The starting design is a 94-residue minibinder that lays two helices against a TIR domain-containing protein from Polarella glacialis. All effects on binding described here, like the structures behind them, are computed rather than measured.

Target sequence: MASAKIREAKLAAREDNPERRLRRSVSLSAGLPPGKKYHYFLSHKKEHSILGRQPESLAMAIHDSQMLAGFAGFFDVDDLKKITPEQLAADVRKSCAMVVVLHDETCVSSWCRFEWKEAELAGIPVLCIVDAHHVSRTKVLEQVKKCSSHLMVHQWVSYIDSYRHDASIQITDWLHEHATQN

Starting binder: SIIKEEIRALNKFLDKFLDVSNKILFKLSDIIDELDDREDEYRDRDRDRYRRARRYRKKYERIGRFLYNIVQVFDKIYIKLEVILLKLEELEKQ

Predicted structure:
Amino acid sequence: MASAKIREAKLAAREDNPERRLRRSVSLSAGLPPGKKYHYFLSHKKEHSILGRQPESLAMAIHDSQMLAGFAGFFDVDDLKKITPEQLAADVRKSCAMVVVLHDETCVSSWCRFEWKEAELAGIPVLCIVDAHHVSRTKVLEQVKKCSSHLMVHQWVSYIDSYRHDASIQITDWLHEHATQN
Amino acid sequence: SIIKEEIRALNKFLDKFLDVSNKILFKLSDIIDELDDREDEYRDRDRDRYRRARRYRKKYERIGRFLYNIVQVFDKIYIKLEVILLKLEELEKQ
């Protein structure tokens, strides 16, 4: 029990640089452009995949890390309330950017495809995150080519749990470039 | 066209490189976790083994971060080339 707490603290210290994180938080504007409510809209599958709950867990980890970095993000949890398609589309339009979490079954979600289409129509920048730790990158790309090929033109980041700090920095840098005032 | 075939050949290579590189990253992750366990075991019992395990863990972490960042760059190139192939195929169907 004490060893597990020490290990968790060691991992946090090795993978989290407080001075670096603090500098990024202080340098980022908390303000949003007129008409925007969120820096990013987090698009993810809420239901279990065949491989378990990895898509929602990854989305939550990304959301938590980027909120700590100072961004305001939209993260819809299943149990809050029902959202109409019109409200969801409005939330996408009120976002500066979209971050899409891709897993082995994300392309079959009609809600995810609706969100991606609304981002395309709104002309906001999109970042794709592939859960490369739990799914085949190649199979995810093949599914996207079939179902939502418009995502192919955007930047993709492979997320591997052991390198989550490096992935989080790449996401933070992307959001700084595309979702804030320069 | 010759350009399409060259792009396909490059992307087959990149796909294999990315698959192998991801497997290497997973093996490095396992090594790093093992060394972290050894550091916990040695921390208050064997200072020399603790320092050695910590030194190797940090070395493997640097290698892993370097490879991970290279993989991200090549994954971006791979996807851009796939988009070019899709556009070339669409033009040929006209």

The binder's first helix runs from target Arg137, past a loop bearing Ile160, Ser162 and Tyr163, to a basic patch formed by Arg7, Lys10 and Arg14. Its second helix follows the target strand containing Trp156, Val157 and Ser158 and reaches Leu141 and Met152. Each variant is made from, and compared with, the best design so far, called the template.

## Variant 1

Q: Binder Asn22 grazes target Ile160, while binder Asp75 forms a salt bridge with target Arg137. What does p.Asn22Ile + p.Asp75Leu do?

A: The variant is predicted to bind more tightly and becomes the template. Ile22 rests against target Ile160, and Leu75 covers target Trp156, Val157 and Ser158. Target Arg137 finds a new partner in binder Asp19. Burying more nonpolar surface probably helps, though neither swap can be credited alone.

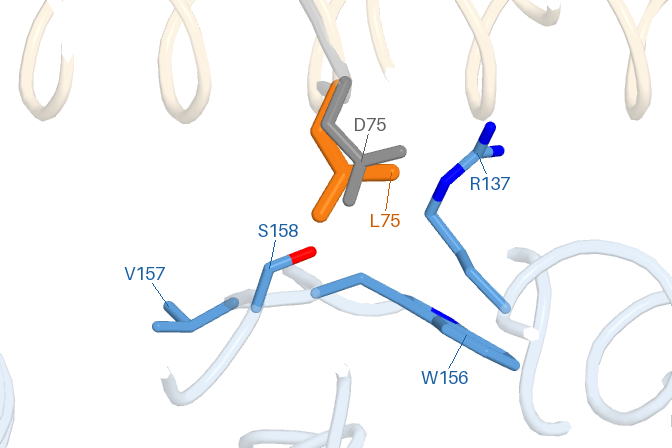
The p.Asp75Leu swap, with the old side chain gray, the new one orange, and target Arg137, Trp156, Val157 and Ser158 blue. In every panel, a dashed line is a polar contact in that particular model; only those that persist from model to model count as bonds in the text.

## Variant 2

Q: In the second helix, binder Ile79 lies against target Leu141 and Trp156. How does trimming it with p.Ile79Val fare?

A: The swap is predicted to be neutral, and the template stays. Val79 still meets target Trp156 and trades Leu141 for Met152, so one hydrophobic contact may make up for another.

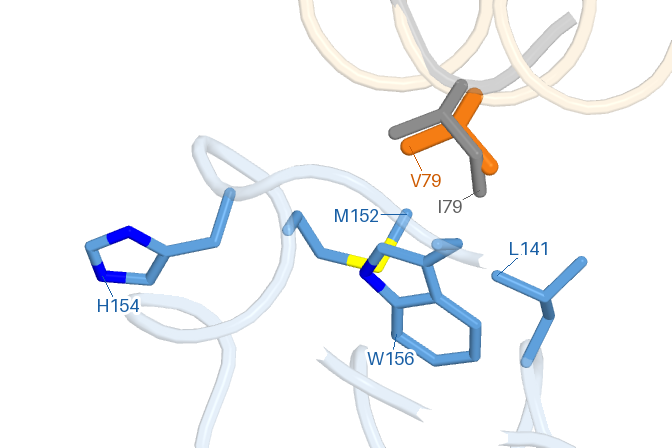
The p.Ile79Val swap among target Leu141, Met152, His154 and Trp156.

## Variant 3

Q: Binder Leu25 leans on target Tyr163. Binder Tyr68 touches target Tyr163, Asp166 and Ala167 and hydrogen-bonds to Gln170, while binder Gln72 bonds to the backbone of target Ser158. What follows from p.Leu25Tyr + p.Tyr68Asn + p.Gln72His?

A: This variant is far less likely to bind, by the model, and is set aside. It cannot be placed reliably on the target, so its contacts are unknown. Removing a well-surrounded ring while adding rings elsewhere may spoil the fit, but the swaps' effects cannot be separated.

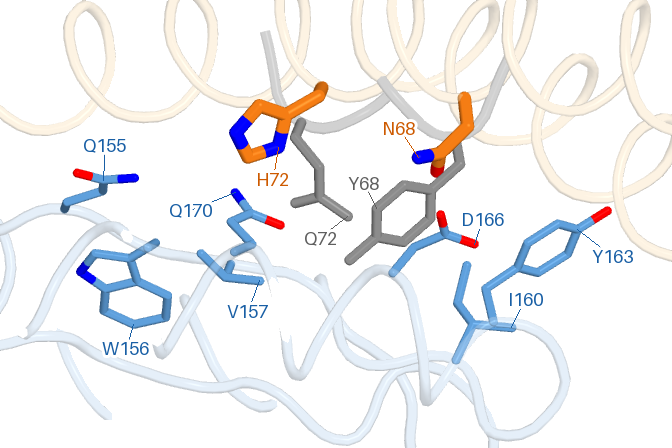
The p.Tyr68Asn + p.Gln72His swaps, overlaid on the template's pose, near target Trp156, Ile160, Tyr163, Asp166 and Gln170.

## Variant 4

Q: Binder Ser29, in the first helix, only brushes target Ser162 and Tyr163. What happens when p.Ser29Asp puts a charge there?

A: Predicted binding is about the same, so Ser29 remains. Asp29 makes a salt bridge with target Arg7 and a hydrogen bond to target Ser162. These may only repay the cost of drawing a carboxylate out of water.

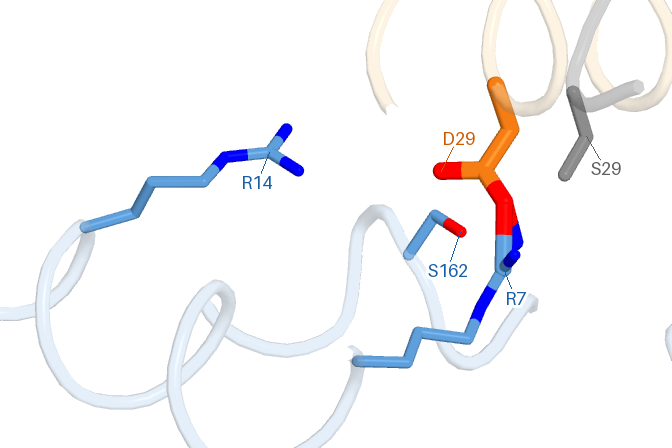
The p.Ser29Asp swap beside target Arg7, Arg14 and Ser162.

## Variant 5

Q: Binder Leu28 sits at the fringe of target Tyr163. Does p.Leu28Tyr change anything?

A: By the model, the variant is about as likely to bind, and it is not kept. Tyr28 hardly reaches target Tyr163 either, although binder Arg57 gains contact with target Arg14. The position seems too peripheral for a ring to matter.

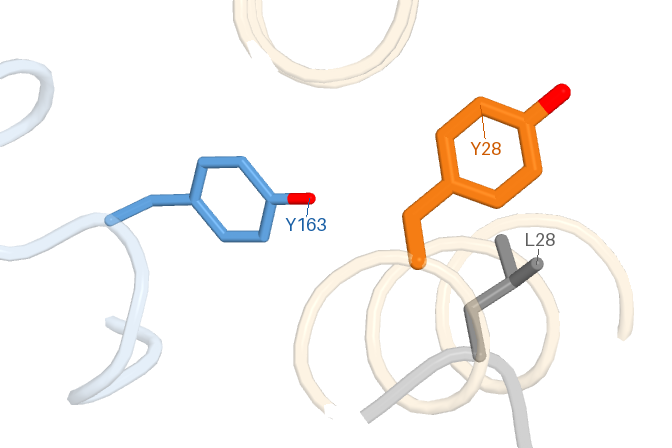
The p.Leu28Tyr swap with target Tyr163.

## Variant 6

Q: Binder Leu25 contacts target Tyr163, and binder Leu75 lies across target Trp156, Val157 and Ser158. What is the effect of p.Leu25Ala + p.Leu75Ile?

A: The pair is predicted to be strongly deleterious, and both leucines stay. No trustworthy bound arrangement emerges. Alanine may leave a gap at the target loop, and isoleucine, which branches nearer the backbone than leucine, may fit the strand poorly. Either or both could be responsible.

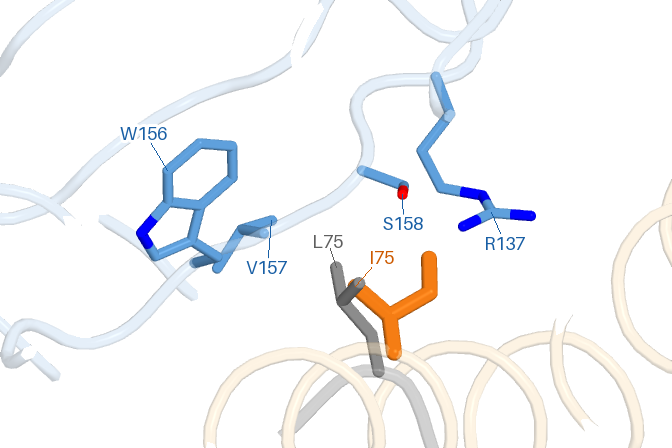
The p.Leu75Ile swap, overlaid on the template's pose, with target Arg137, Trp156, Val157 and Ser158.

## Variant 7

Q: Binder Asp15 holds target Arg137 through a salt bridge and a backbone hydrogen bond, and also bonds to target Thr138. What does reversing its charge with p.Asp15Lys do?

A: The variant is predicted to bind more weakly and is dropped. Lys15 merely rests against target Thr138. A likely cause is the positive charge now placed near target Arg137, where the acid offered attraction.

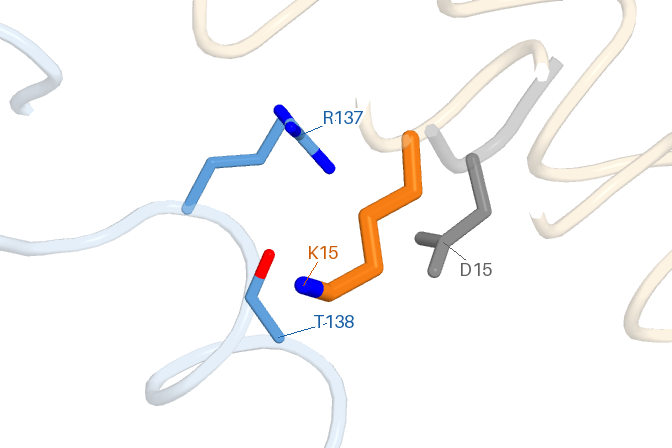
The p.Asp15Lys swap next to target Arg137 and Thr138.

## Variant 8

Q: In the second helix, binder Lys76 lies against target Gln155. How does p.Lys76Asn turn out?

A: It is predicted to bind much more tightly and becomes the template. Asn76 touches target Trp156 and hydrogen-bonds to its backbone. Binder Gln72 gains a bond to target Gln170 and binder Leu86 reaches target Met152, though binder Leu75 loses target Val157. The short amide probably suits the strand's exposed backbone better than a long, flexible lysine does.

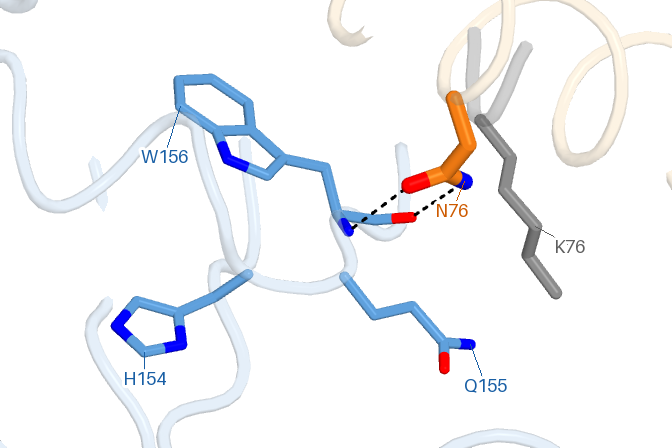
The p.Lys76Asn swap alongside target His154, Gln155 and Trp156.

## Variant 9

Q: The ring of binder Tyr78 meets target Leu141. What comes of replacing it with an acid in p.Tyr78Glu?

A: The prediction is neutral, leaving the template as it is. Glu78 gives up the leucine contact for a salt bridge with target Arg137, and binder Glu82 settles against target Lys145. Charge pairing and nonpolar contact appear to be of similar worth here.

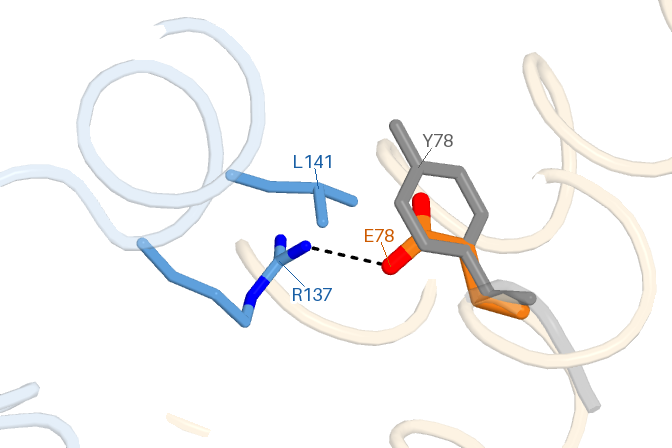
The p.Tyr78Glu swap with target Arg137 and Leu141.

## Variant 10

Q: Binder Asn76 hydrogen-bonds to the backbone of target Trp156. What if p.Asn76Ile makes it hydrophobic?

A: Binding becomes less likely, by the model, so Asn76 is retained. Ile76 only skims target Trp156, and binder Leu86 leaves target Met152, although binder Leu75 regains target Val157. Isoleucine's side chain cannot hydrogen-bond, which supports the idea that the bond to the strand is what makes asparagine valuable.

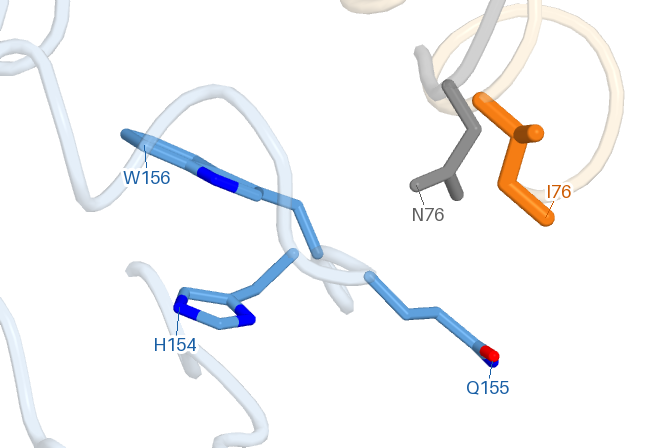
The p.Asn76Ile swap facing target His154, Gln155 and Trp156.

## Variant 11

Q: Binder Phe26 rests on target His133 and Ile160. Binder Gln72 touches target Val157 and bonds to Gln170 and the Ser158 backbone, while binder Val83 meets target Met152. What does p.Phe26Asp + p.Gln72Asn + p.Val83Leu bring?

A: The combination is predicted to be beneficial, and all three swaps enter the template. Asp26 hydrogen-bonds to target His133 and Ser162, Asn72 keeps the glutamine's bonds with a shorter side chain, and Leu83 spans target Met152 and Val153. Nearby contacts also shift, with binder Ile22 reaching target Ala132 and binder Leu86 leaving target Met152. Polar pairing at the loops and fuller hydrophobic coverage may both contribute, but no swap is tested alone.

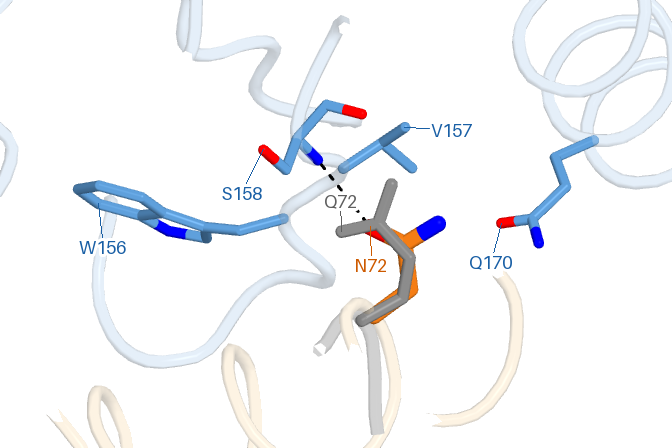
The p.Gln72Asn swap with target Trp156, Val157, Ser158 and Gln170.

## Variant 12

Q: Binder Leu75 covers the target strand from Trp156 to Ser158, while binder Asn76 touches target Gln155 and bonds to the Trp156 backbone. How does p.Leu75Ser + p.Asn76Tyr compare?

A: Weaker binding is predicted, and the template stands. Ser75 hydrogen-bonds to target Ser158 and Tyr76 leans on target Gln155, but both lose Trp156. New salt bridges from binder Asp40 and Glu61 to target Lys10 and Arg14, respectively, apparently cannot offset the reduced contact along the strand.

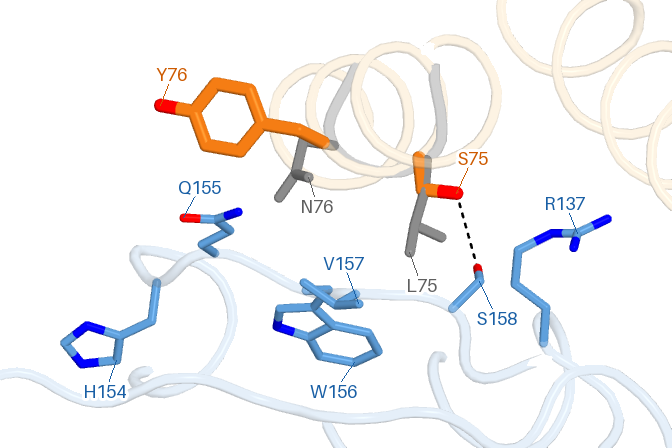
The p.Leu75Ser + p.Asn76Tyr swaps near target Arg137 and the stretch from His154 to Ser158.

## Variant 13

Q: Binder Asn69, in the second helix, hydrogen-bonds to target Gln170. What is the result of p.Asn69Asp?

A: The swap is predicted to be neutral and is not carried forward. Asp69 bonds to the same glutamine, probably because either side chain offers an accepting oxygen at a similar reach.

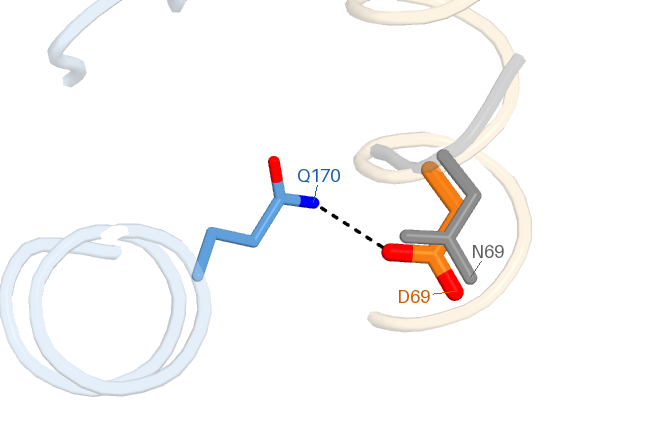
The p.Asn69Asp swap beside target Gln170.

## Variant 14

Q: Binder Asp33 touches target Lys10 and forms a salt bridge with target Arg14. Where does p.Asp33Tyr lead?

A: Modelled binding hardly moves, so Asp33 stays. Tyr33 lies against target Arg7 instead. An exposed salt bridge is often worth little in water, and contact between a ring and an arginine may be enough to replace it.

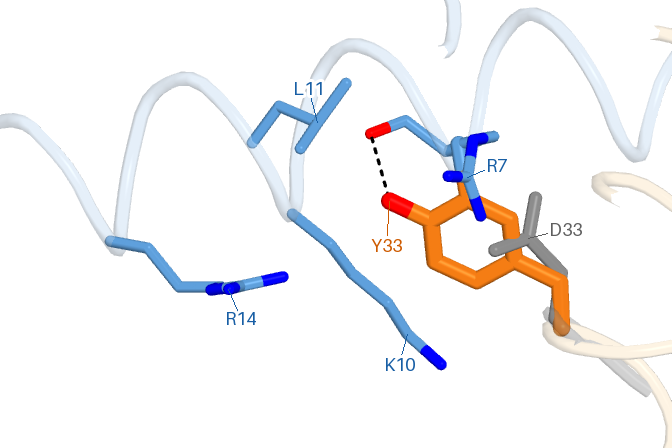
The p.Asp33Tyr swap among target Arg7, Lys10, Leu11 and Arg14.

## Variant 15

Q: Binder Asp15 has a salt bridge and a backbone hydrogen bond with target Arg137. What does lengthening it through p.Asp15Glu do?

A: The variant is predicted to bind about as tightly, and the template is unchanged. Glu15 makes only glancing contact with target Arg137 and Thr138, so the contacts do not explain the tolerance. Taken with the lysine result, this suggests that charge matters more here than a particular bond.

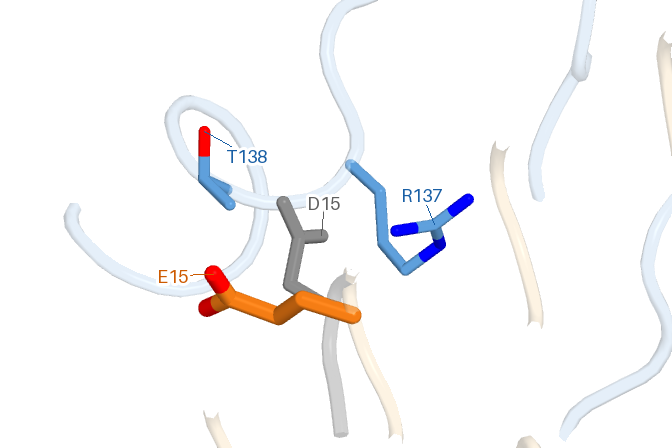
The p.Asp15Glu swap near target Arg137 and Thr138.

## Variant 16

Q: Binder Ser29 now hydrogen-bonds to target Arg7, binder Lys59 has no lasting target partner, and binder Gly64 just grazes target Tyr163. What about p.Ser29Ala + p.Lys59Arg + p.Gly64Ala?

A: Together they are predicted to be neutral and are not adopted. Both alanines meet target Tyr163, with Ala29 adding a backbone hydrogen bond, while Arg59 finds no steady partner. Binder Arg65 forms a salt bridge with target Asp166, but binder Tyr68 loses target Tyr163 and binder Asp26 loses its bond to target Ser162. Gains and losses plausibly cancel.

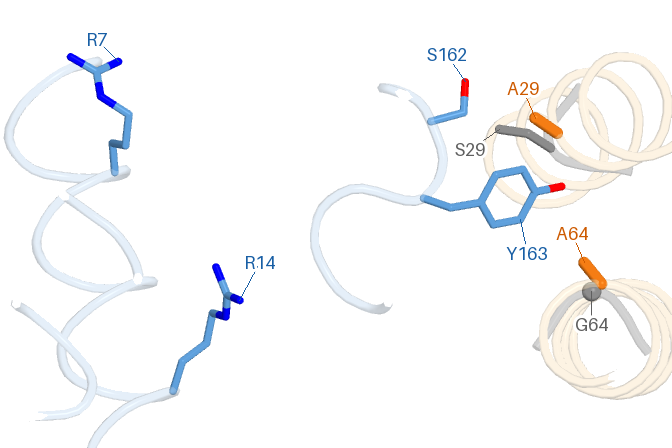
The p.Ser29Ala + p.Gly64Ala swaps with target Arg7, Arg14, Ser162 and Tyr163.

## The resulting design

The best design overall is variant 11, which carries p.Asn22Ile + p.Phe26Asp + p.Gln72Asn + p.Asp75Leu + p.Lys76Asn + p.Val83Leu. It is predicted to bind far more tightly than the start, and its interface is modelled with confidence.

Final binder: SIIKEEIRALNKFLDKFLDVSIKILDKLSDIIDELDDREDEYRDRDRDRYRRARRYRKKYERIGRFLYNIVNVFLNIYIKLELILLKLEELEKQ

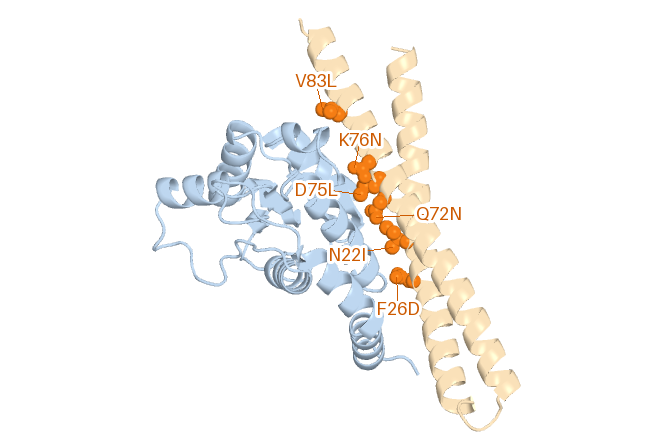
The whole final complex, with the target pale blue, the binder pale orange, and side chains that differ from the start as orange spheres.

## What this target wants

The predictions favor a binder that meets the target strand from Trp156 to Ser158 with both hydrogen bonds and nonpolar cover. The clearest single case is binder Asn76, whose amide bonds to the strand's backbone. Binder Asn72 and Tyr68 also bond to that backbone, while Leu75 lies over the strand.

On either side, the favored design sets binder Ile22, Leu25 and Tyr68 against target Ile160 and Tyr163, and binder Ile79 and Leu83 against the hydrophobic patch around target Met152. Binder Asp26 adds hydrogen bonds to the target loops. Support for most of these comes from combined swaps, so their individual worth is uncertain. Near target Arg137, either acid suits binder position 15.

The predictions argue against lysine at binder position 15, against losing the amide at 76, and against combinations that disturb Leu25, Tyr68 or Leu75. The swaps tried at binder positions 28, 29, 33, 69, 78 and 79 make little predicted difference, even when they add a salt bridge.